# Nanobody mutations at the interface with a DUF2262 domain-containing protein

The target was a DUF2262 domain-containing protein from Eubacteriales.

Target sequence: MYNFTLDQFIHKKVIEINDRYPLFIFEENVTLMIECSWRLRDNETIVVGCSEYNSKETHKKTHKKLLDLLKGQAIQHIECIPPVSDLLIHFSNGLYLELFSNSTEYESWTLADEKGFQLVSAPGGKVCFFE

Starting nanobody binder, numbered sequentially: QVQLVESGGGLVQAGGSLRLSCAASGITEIPDRTAWYRQDPGKQRALVARISSGGRVHYDDSVKGRFTISRDNAKNTVHLQMNSLKPEDTAVYYCNALDFSDSKGYWGQGTQVTVSS

This is the structural model for those sequences.
């Protein structure tokens, strides 16, 4: 469907998660900025929800849980999903991170590296590829 | 042809301030997402600050609270206000812009910032 590959990101490990948005930092300074709805799940259950992440009362606890579950975990599969650029990441511990592009006016997420690669879920779910 | 031109770099003492400007020419408005990157000798460019057309901003942790990115659509410019400068802020700073309508990206030529102790 899309004319780009994400295979270069397979095996990259989560180094850090900054608690704005959140912002994921992978090996080799690959970054994923999340500005949309999202969840972390296993095969049956939502394990971390963006609702609790975005709540003032539960944010700190939820961020710590997200970091504890994913720091050091490697990407096993990553896929940008047509037609509106949802994003799926399957991690080495069996968890799935799912991003849901949900804005008509704002970018939803950005995947970038140090070499000029940028993949952007632009307003309306259009996928923009830059290198 | 769109061109980005940076200005406002220079030599400044630690604790001082600089205001970088990026002007776009060859178009009627600066593209959708703009950013400032820095490059240290022998290293790849690293994101410093980013602003979307909708006004959302992101800062690298090392500059948060000290730098402010802003956009003036009427003047077709983007600025980076750099306060409380440190010697480790020394680098070449580049303006970047992304146009979502045609998926084209643009880079300026860079401006040197040097912070002396």

All structures and binding effects described here were computed, not measured.

## CDR2 and the edge of CDR3

In trial 1, R50->L in CDR2 was predicted to weaken the association relative to the parent sequence, meaning the best design so far. Binder R50 had only grazed target M33, T110 and Q118, whereas leucine packed against M33. That hydrophobic contact perhaps failed to compensate for removing a long, positively charged side chain from a partly acidic surface. The mutation was discarded.

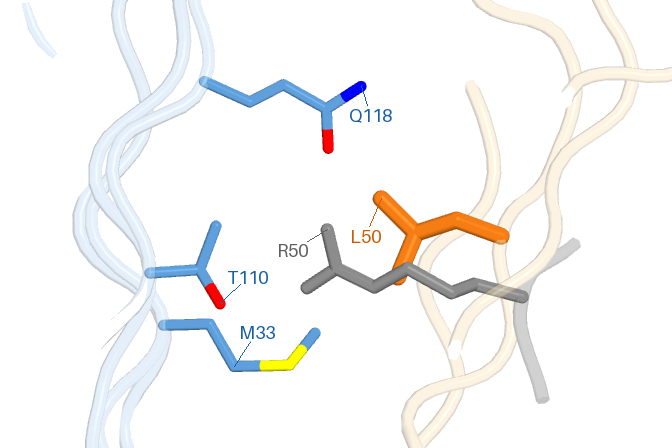
Binder R50->L beside target M33, T110 and Q118, with the old side chain gray, the new one orange and target residues blue. Dashes in these pictures mark polar contacts in a single prediction; the description keeps to bonds found in a majority of the models.

In trial 2, the set G54->V, R56->G and S103->G was predicted to underperform the parent sequence by a wide margin. Binder R56 had packed against target E35 and formed a salt bridge with it, but neither G56 nor V54 held a steady contact. In CDR3, G103 formed a backbone hydrogen bond with target F129. The pose shifted, and binder F100 lost its packing against target E107 and V120. Removing the arginine plausibly contributed, although it was not tested alone. The set was dropped.

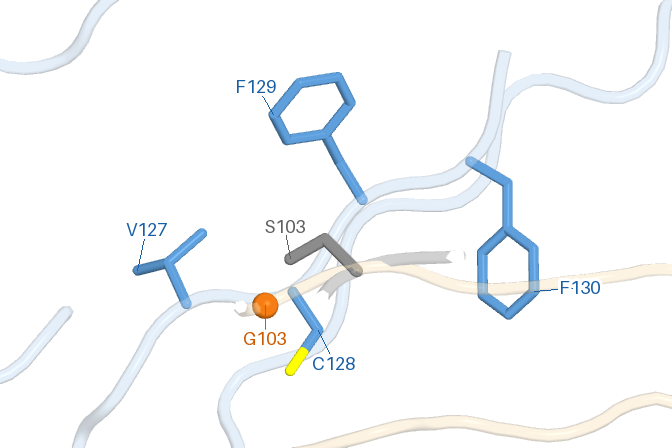
Binder S103->G beside target V127, C128, F129 and F130.

With H58->L and S103->D swapped in for trial 3, the binder was expected to bind about as well as the parent sequence. Both original residues had made only marginal contact. Binder L58 packed against target M33, and D103 formed a salt bridge with target K126. These chemically sensible pairings brought no net benefit, and neither mutation was kept.

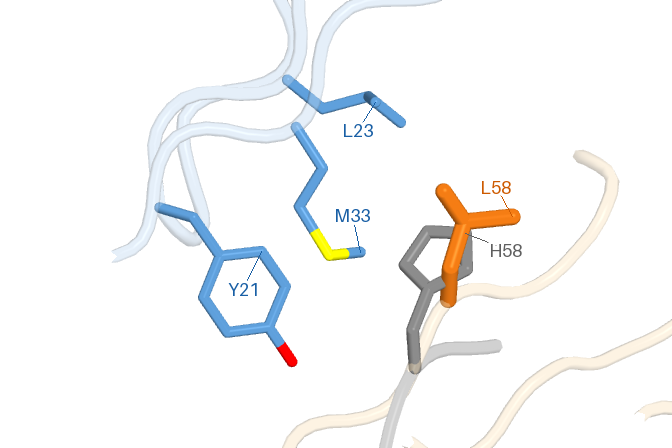
Binder H58->L beside target Y21, L23 and M33.

## CDR2 and the target's E105–E107 loop

Predicted affinity following G54->R, in trial 4, was higher. Binder G54 had scarcely reached target Y106, whereas arginine packed against it, and binder L98 gained packing against target Q118. The long side chain probably supplied contact that glycine could not, and its charge may have suited a tyrosine flanked by two glutamates. R54 was carried forward into the new parent sequence.

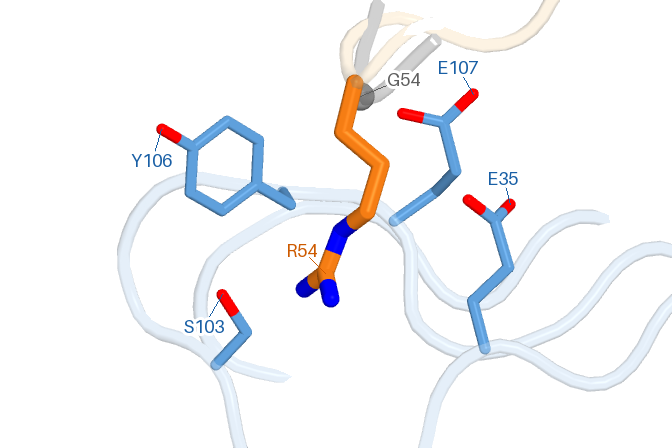
Binder G54->R near target E35, S103, Y106 and E107, with the old binder laid onto the new pose.

Relative to this parent sequence, R56->I and V57->I in trial 5 left the modelled association essentially unaltered. Binder R56 was now packing against target Y21, M33 and E35 without a salt bridge, and isoleucine covered the same residues, suggesting that bulk sufficed in this pose. Binder I57 lost the backbone hydrogen bond that valine had made to target Y21. The pair was not retained.

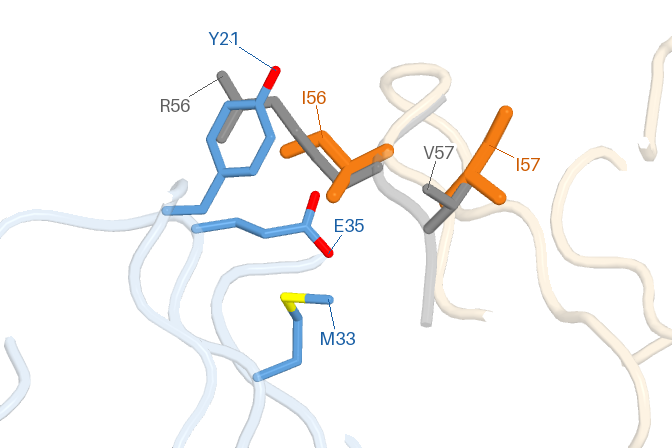
Binder R56->I and V57->I beside target Y21, M33 and E35.

In trial 6, R54->N was predicted to underperform the parent sequence. Asparagine still packed against target Y106 and added a hydrogen bond to the backbone of target E105. However, the pose shifted, and hydrogen bonds from binder L47 to target E114 and from binder S52 to target E35 disappeared. Since arginine had surpassed both glycine and asparagine, its length or charge appeared to matter, and R54 stayed.

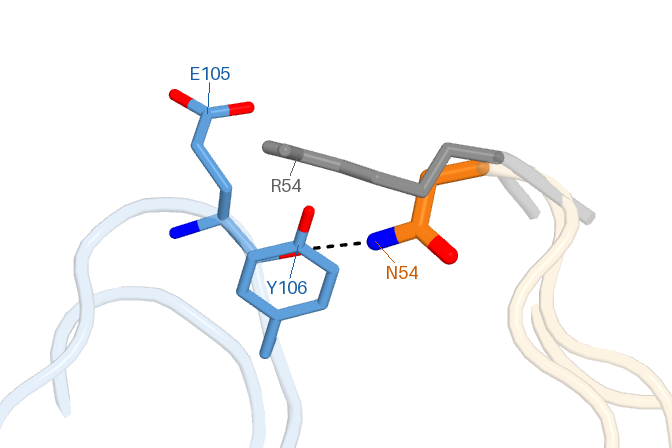
Binder R54->N near target E105 and Y106, with the old binder laid onto the new pose.

Swapping in S53->K, G55->F and S103->E in trial 7 gave a binder predicted to be stronger. Binder S53 had hydrogen-bonded to target E107, while neither K53 nor F55 touched the target steadily. Binder E103 went beyond serine's marginal contact, packing against target C128 and hydrogen-bonding to the backbone of F129. In the shifted pose, binder R54 and R56 formed salt bridges with target E105 and E35, respectively. Better charge pairing may explain the gain, but no single mutation could be credited. All three entered the parent sequence.

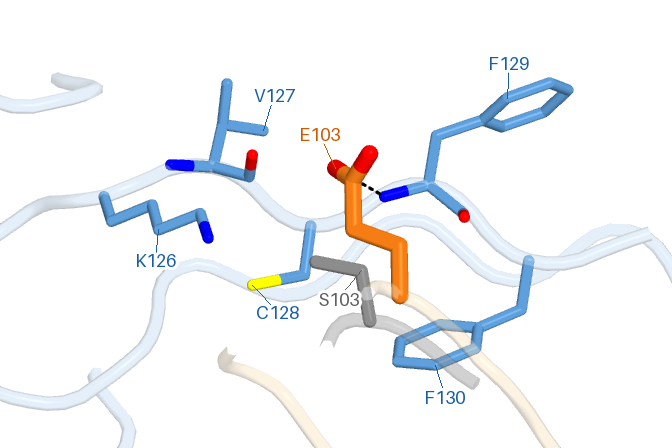
Binder S103->E beside target K126, V127, C128, F129 and F130.

## CDR3 and the target's V120–F130 surface

Computed affinity following K53->R and F100->Y, in trial 8, was lower. Neither basic residue at binder position 53 made steady contact. Binder F100 had packed against target E107, V120, A122, P123, C128 and F130, and tyrosine preserved all of this while adding a hydrogen bond to E107. Binder R33 lost its packing against target V120, but the contacts did not clearly explain the decline. The pair was discarded.

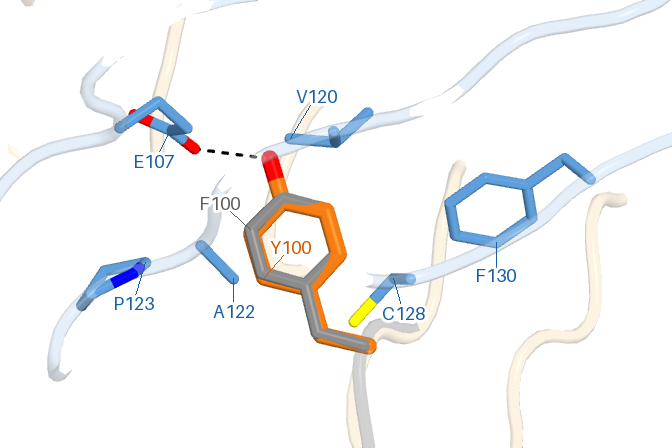
Binder F100->Y among target E107, V120, A122, P123, C128 and F130.

Relative to the parent sequence, R56->K, L98->F and F100->N in trial 9 greatly weakened the predicted association. No reliable pose emerged, so the new contacts were unknown. Binder R56 had engaged target E35, Y106 and E107, L98 had packed against target F130, and F100 had covered the largely nonpolar patch beside it. A small polar asparagine would be expected to cover that patch poorly, although the other mutations could also have contributed. None was kept.

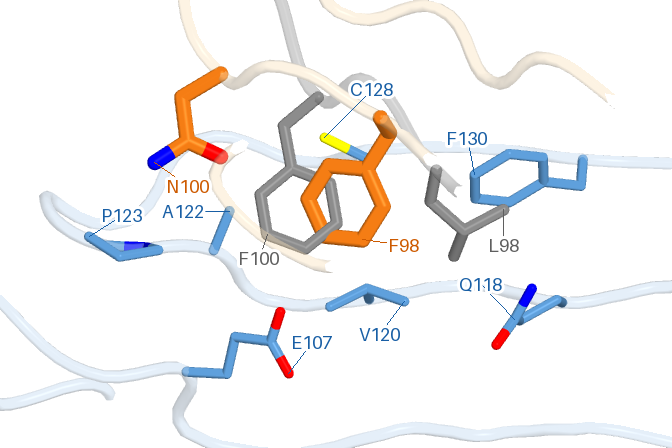
Binder F100->N and L98->F with target E107, Q118, V120, A122, P123, C128 and F130.

In trial 10, the set R56->Y, F100->Y and E103->G was predicted to fall far below the parent sequence. Binder Y56 packed against target Y21, M33 and E35 but could not replace arginine's salt bridge. Binder Y100 hydrogen-bonded to target E107 but left F130, while G103 lacked glutamate's bond to target F129 and only brushed C128. The pose shifted, and binder R54 lost its salt bridge with target E105. Losses in both loops probably combined, and the set was dropped.

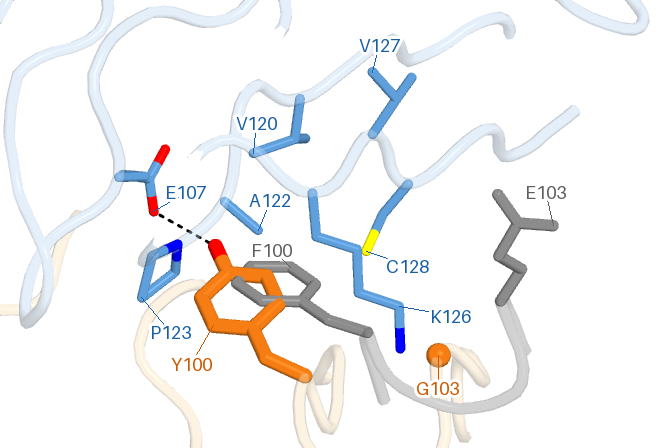
Binder F100->Y and E103->G with target E107, V120, A122, P123, K126, V127 and C128.

## CDR2 and the surface around target E35

With K53->R alone swapped in for trial 11, the binder was expected to bind much like the parent sequence. Neither side chain held a target contact, and the charge was conserved. This suggested that the decline in trial 8 involved F100->Y, alone or in that combination. K53 remained.

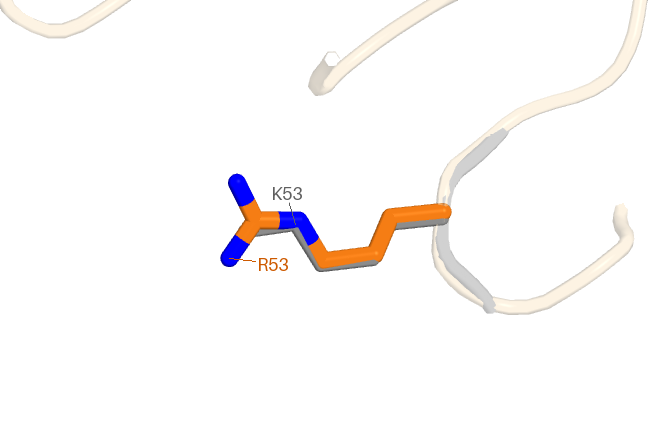
Binder K53->R, with no target residue close enough to be drawn.

Predicted affinity following S52->T and R56->Y, in trial 12, was much lower. Binder S52 had lightly touched target E107, and threonine made no steady contact. Binder Y56 packed against target E105 and Y106, giving up arginine's salt bridge with E35 and its hydrogen bond to the E107 backbone. As the pose shifted, binder R54 left target Y106, and binder R33 lost contacts with target T110 and V120. Tyrosine again seemed a poor substitute, though threonine's share was unresolved. Neither was kept.

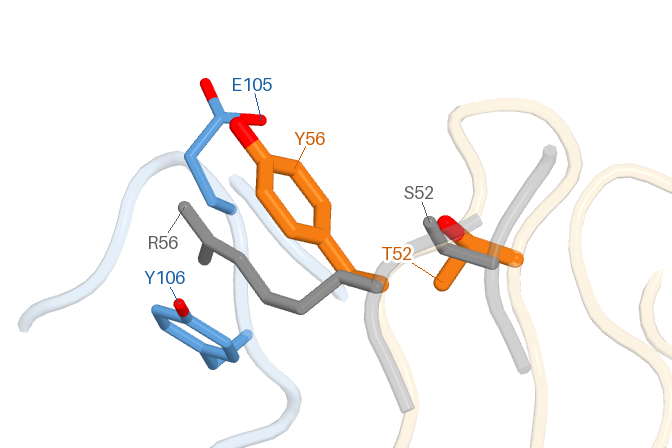
Binder R56->Y and S52->T near target E105 and Y106, with the old binder laid onto the new pose.

Relative to the parent sequence, H58->F in trial 13 did not appreciably alter the computed association. Binder H58 had packed against target Y21, M33 and E35 and hydrogen-bonded to E35. Phenylalanine gave up E35 but kept the other packing and reached target L23. Added hydrophobic contact may have balanced the lost polar one, and the mutation was not adopted.

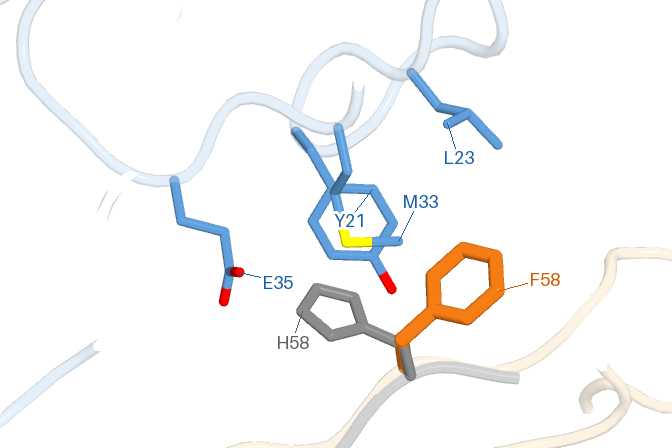
Binder H58->F beside target Y21, L23, M33 and E35.

In trial 14, K53->R with R56->Y was predicted to underperform the parent sequence severely. Binder R53 made a backbone hydrogen bond to target E107, and Y56 packed against target Y21, M33 and E35. The salt bridges from binder positions 56 and 54, to target E35 and E105, were both lost. Because K53->R alone had been neutral, R56->Y was the likely cause. Isoleucine had been tolerated in an earlier pose, so tyrosine's shape or the newer pose's reliance on charge may have been responsible. The pair was discarded.

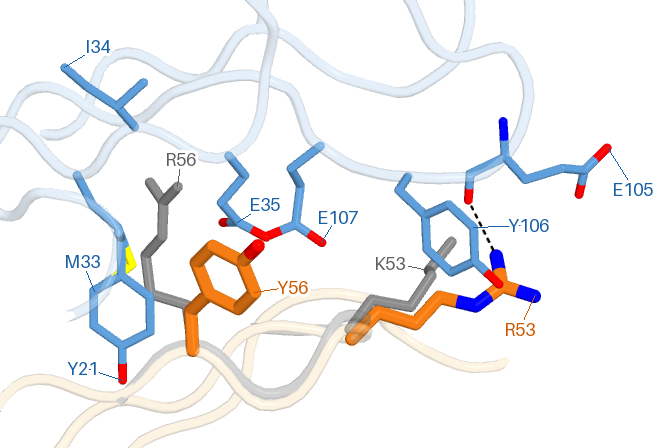
Binder R56->Y and K53->R near target Y21, M33, I34, E35, E105, Y106 and E107, with the old binder laid onto the new pose.

Swapping in R50->I, H58->L and D99->L in trial 15 gave a binder predicted to be much weaker. In the parent sequence, binder R50 packed against target M33, formed a salt bridge with E35 and hydrogen-bonded to T110, whereas isoleucine merely grazed M33. Binder L58 packed against target Y21, L23 and M33 but lacked histidine's bond to E35. Binder position 99 stayed marginal, although neighbouring F100 and S101 lost backbone hydrogen bonds to target K126. The result was consistent with trial 1 in favoring arginine at position 50, and the set was dropped.

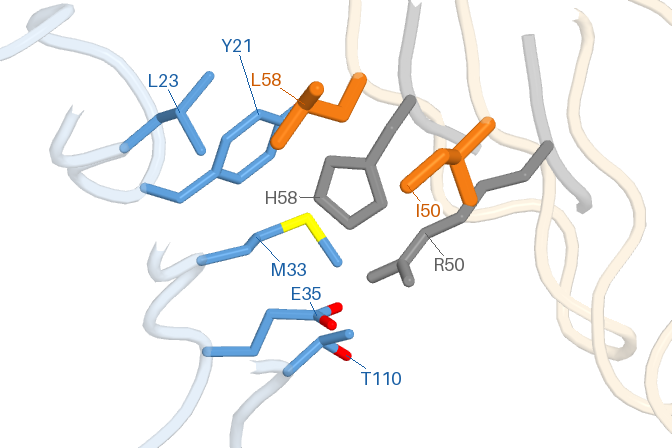
Binder H58->L and R50->I with target Y21, L23, M33, E35 and T110.

## The CDRs around target E107

Modelled affinity following R33->Y, S52->R and R56->V, in trial 16, was far lower. In CDR1, binder R33 had formed a salt bridge with target E107, hydrogen-bonded to T110 and Q118, and packed against V120. The mutant could not be placed with confidence. Removing the charges at binder positions 33 and 56 was a plausible cause, as was crowding from arginine in place of the small S52. None of the three was retained.

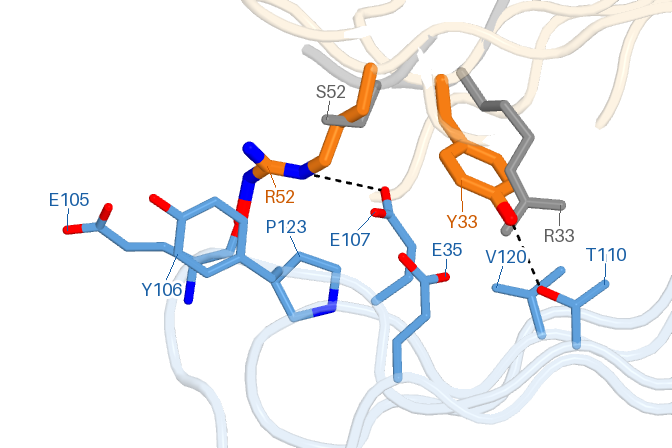
Binder R33->Y and S52->R with target E35, E105, Y106, E107, T110, V120 and P123.

Relative to the parent sequence, R33->T, L98->I and K104->R in trial 17 sharply weakened the predicted association. Again the pose was too uncertain to assign contacts. Binder L98 had packed against target F130, which K104 had only brushed. Those two exchanges were conservative, so suspicion fell on threonine, which lacks the reach and charge of binder R33, though it was not isolated. The set was discarded.

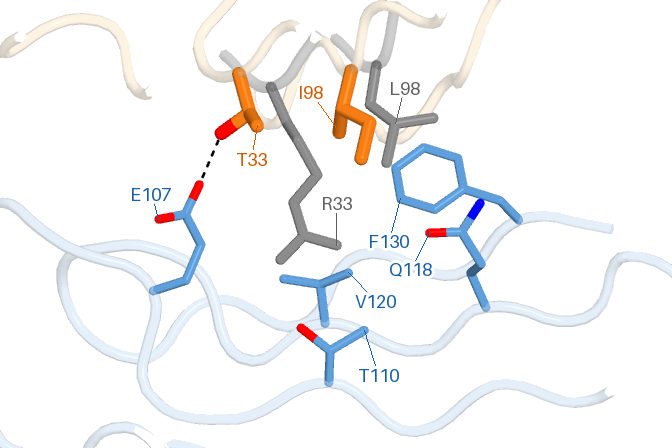
Binder R33->T and L98->I with target E107, T110, Q118, V120 and F130.

In trial 18, H58->L with F100->Y was predicted to outperform the parent sequence. Binder L58 kept only histidine's packing against target Y21. Binder Y100 hydrogen-bonded to target E107 and packed against E107, A122 and P123, giving up V120, C128, F130 and the backbone bond to K126. The pose shifted, and binder framework residues Q39 and G42 gained hydrogen bonds to target E114 and N29. Neither mutation had been part of an improvement before, so the gain may have depended on the pair and the new placement. Both were carried forward.

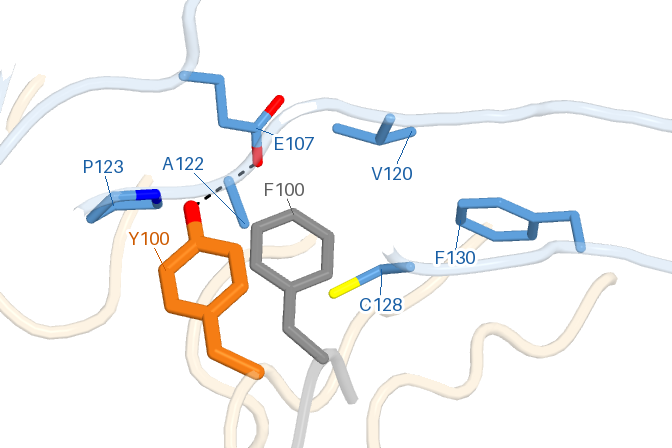
Binder F100->Y among target E107, V120, A122, P123, C128 and F130.

## The interface as a whole

The best design came from trial 18 and carried S53->K, G54->R, G55->F, H58->L, F100->Y and S103->E. It was predicted to bind far better than the starting nanobody, with a confidently modelled interface.

Final sequence: QVQLVESGGGLVQAGGSLRLSCAASGITEIPDRTAWYRQDPGKQRALVARISKRFRVLYDDSVKGRFTISRDNAKNTVHLQMNSLKPEDTAVYYCNALDYSDEKGYWGQGTQVTVSS

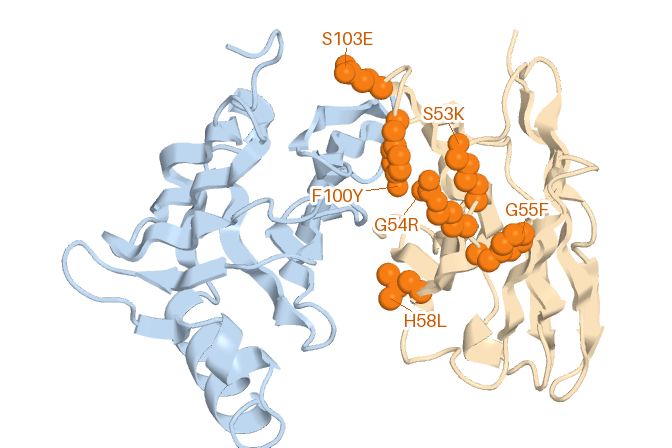
The whole final complex, with the target pale blue, the binder pale orange and side chains that differ from the start shown as orange spheres.

The predictions favored long, positively charged side chains facing the target's glutamates. In the final model, binder R33 paired with target E107, R50 with E35 and E107, and R54 and R56 with E105. They also favored hydrophobic CDR3 contacts, with binder L98 against target V120, C128 and F130, and an aromatic ring at position 100 against A122 and P123. Tyrosine there was favored only alongside L58. Binder E103 and G105 formed backbone hydrogen bonds with target F129.

The binder framework extended the interface, with Y37 and W107 at target Q118, L47 on M33, and D60 paired with R20. Binder position 58 accepted a hydrophobic residue against target Y21, and position 53 accepted either lysine or arginine.

The predictions disfavored aliphatic residues at binder position 50, glycine or asparagine at 54, and tyrosine at 56. Less conclusively, they argued against replacing R33 or placing a small polar residue at 100. Overall, they favored keeping the arginines at the acidic surface and the hydrophobic residues on the neighbouring strands.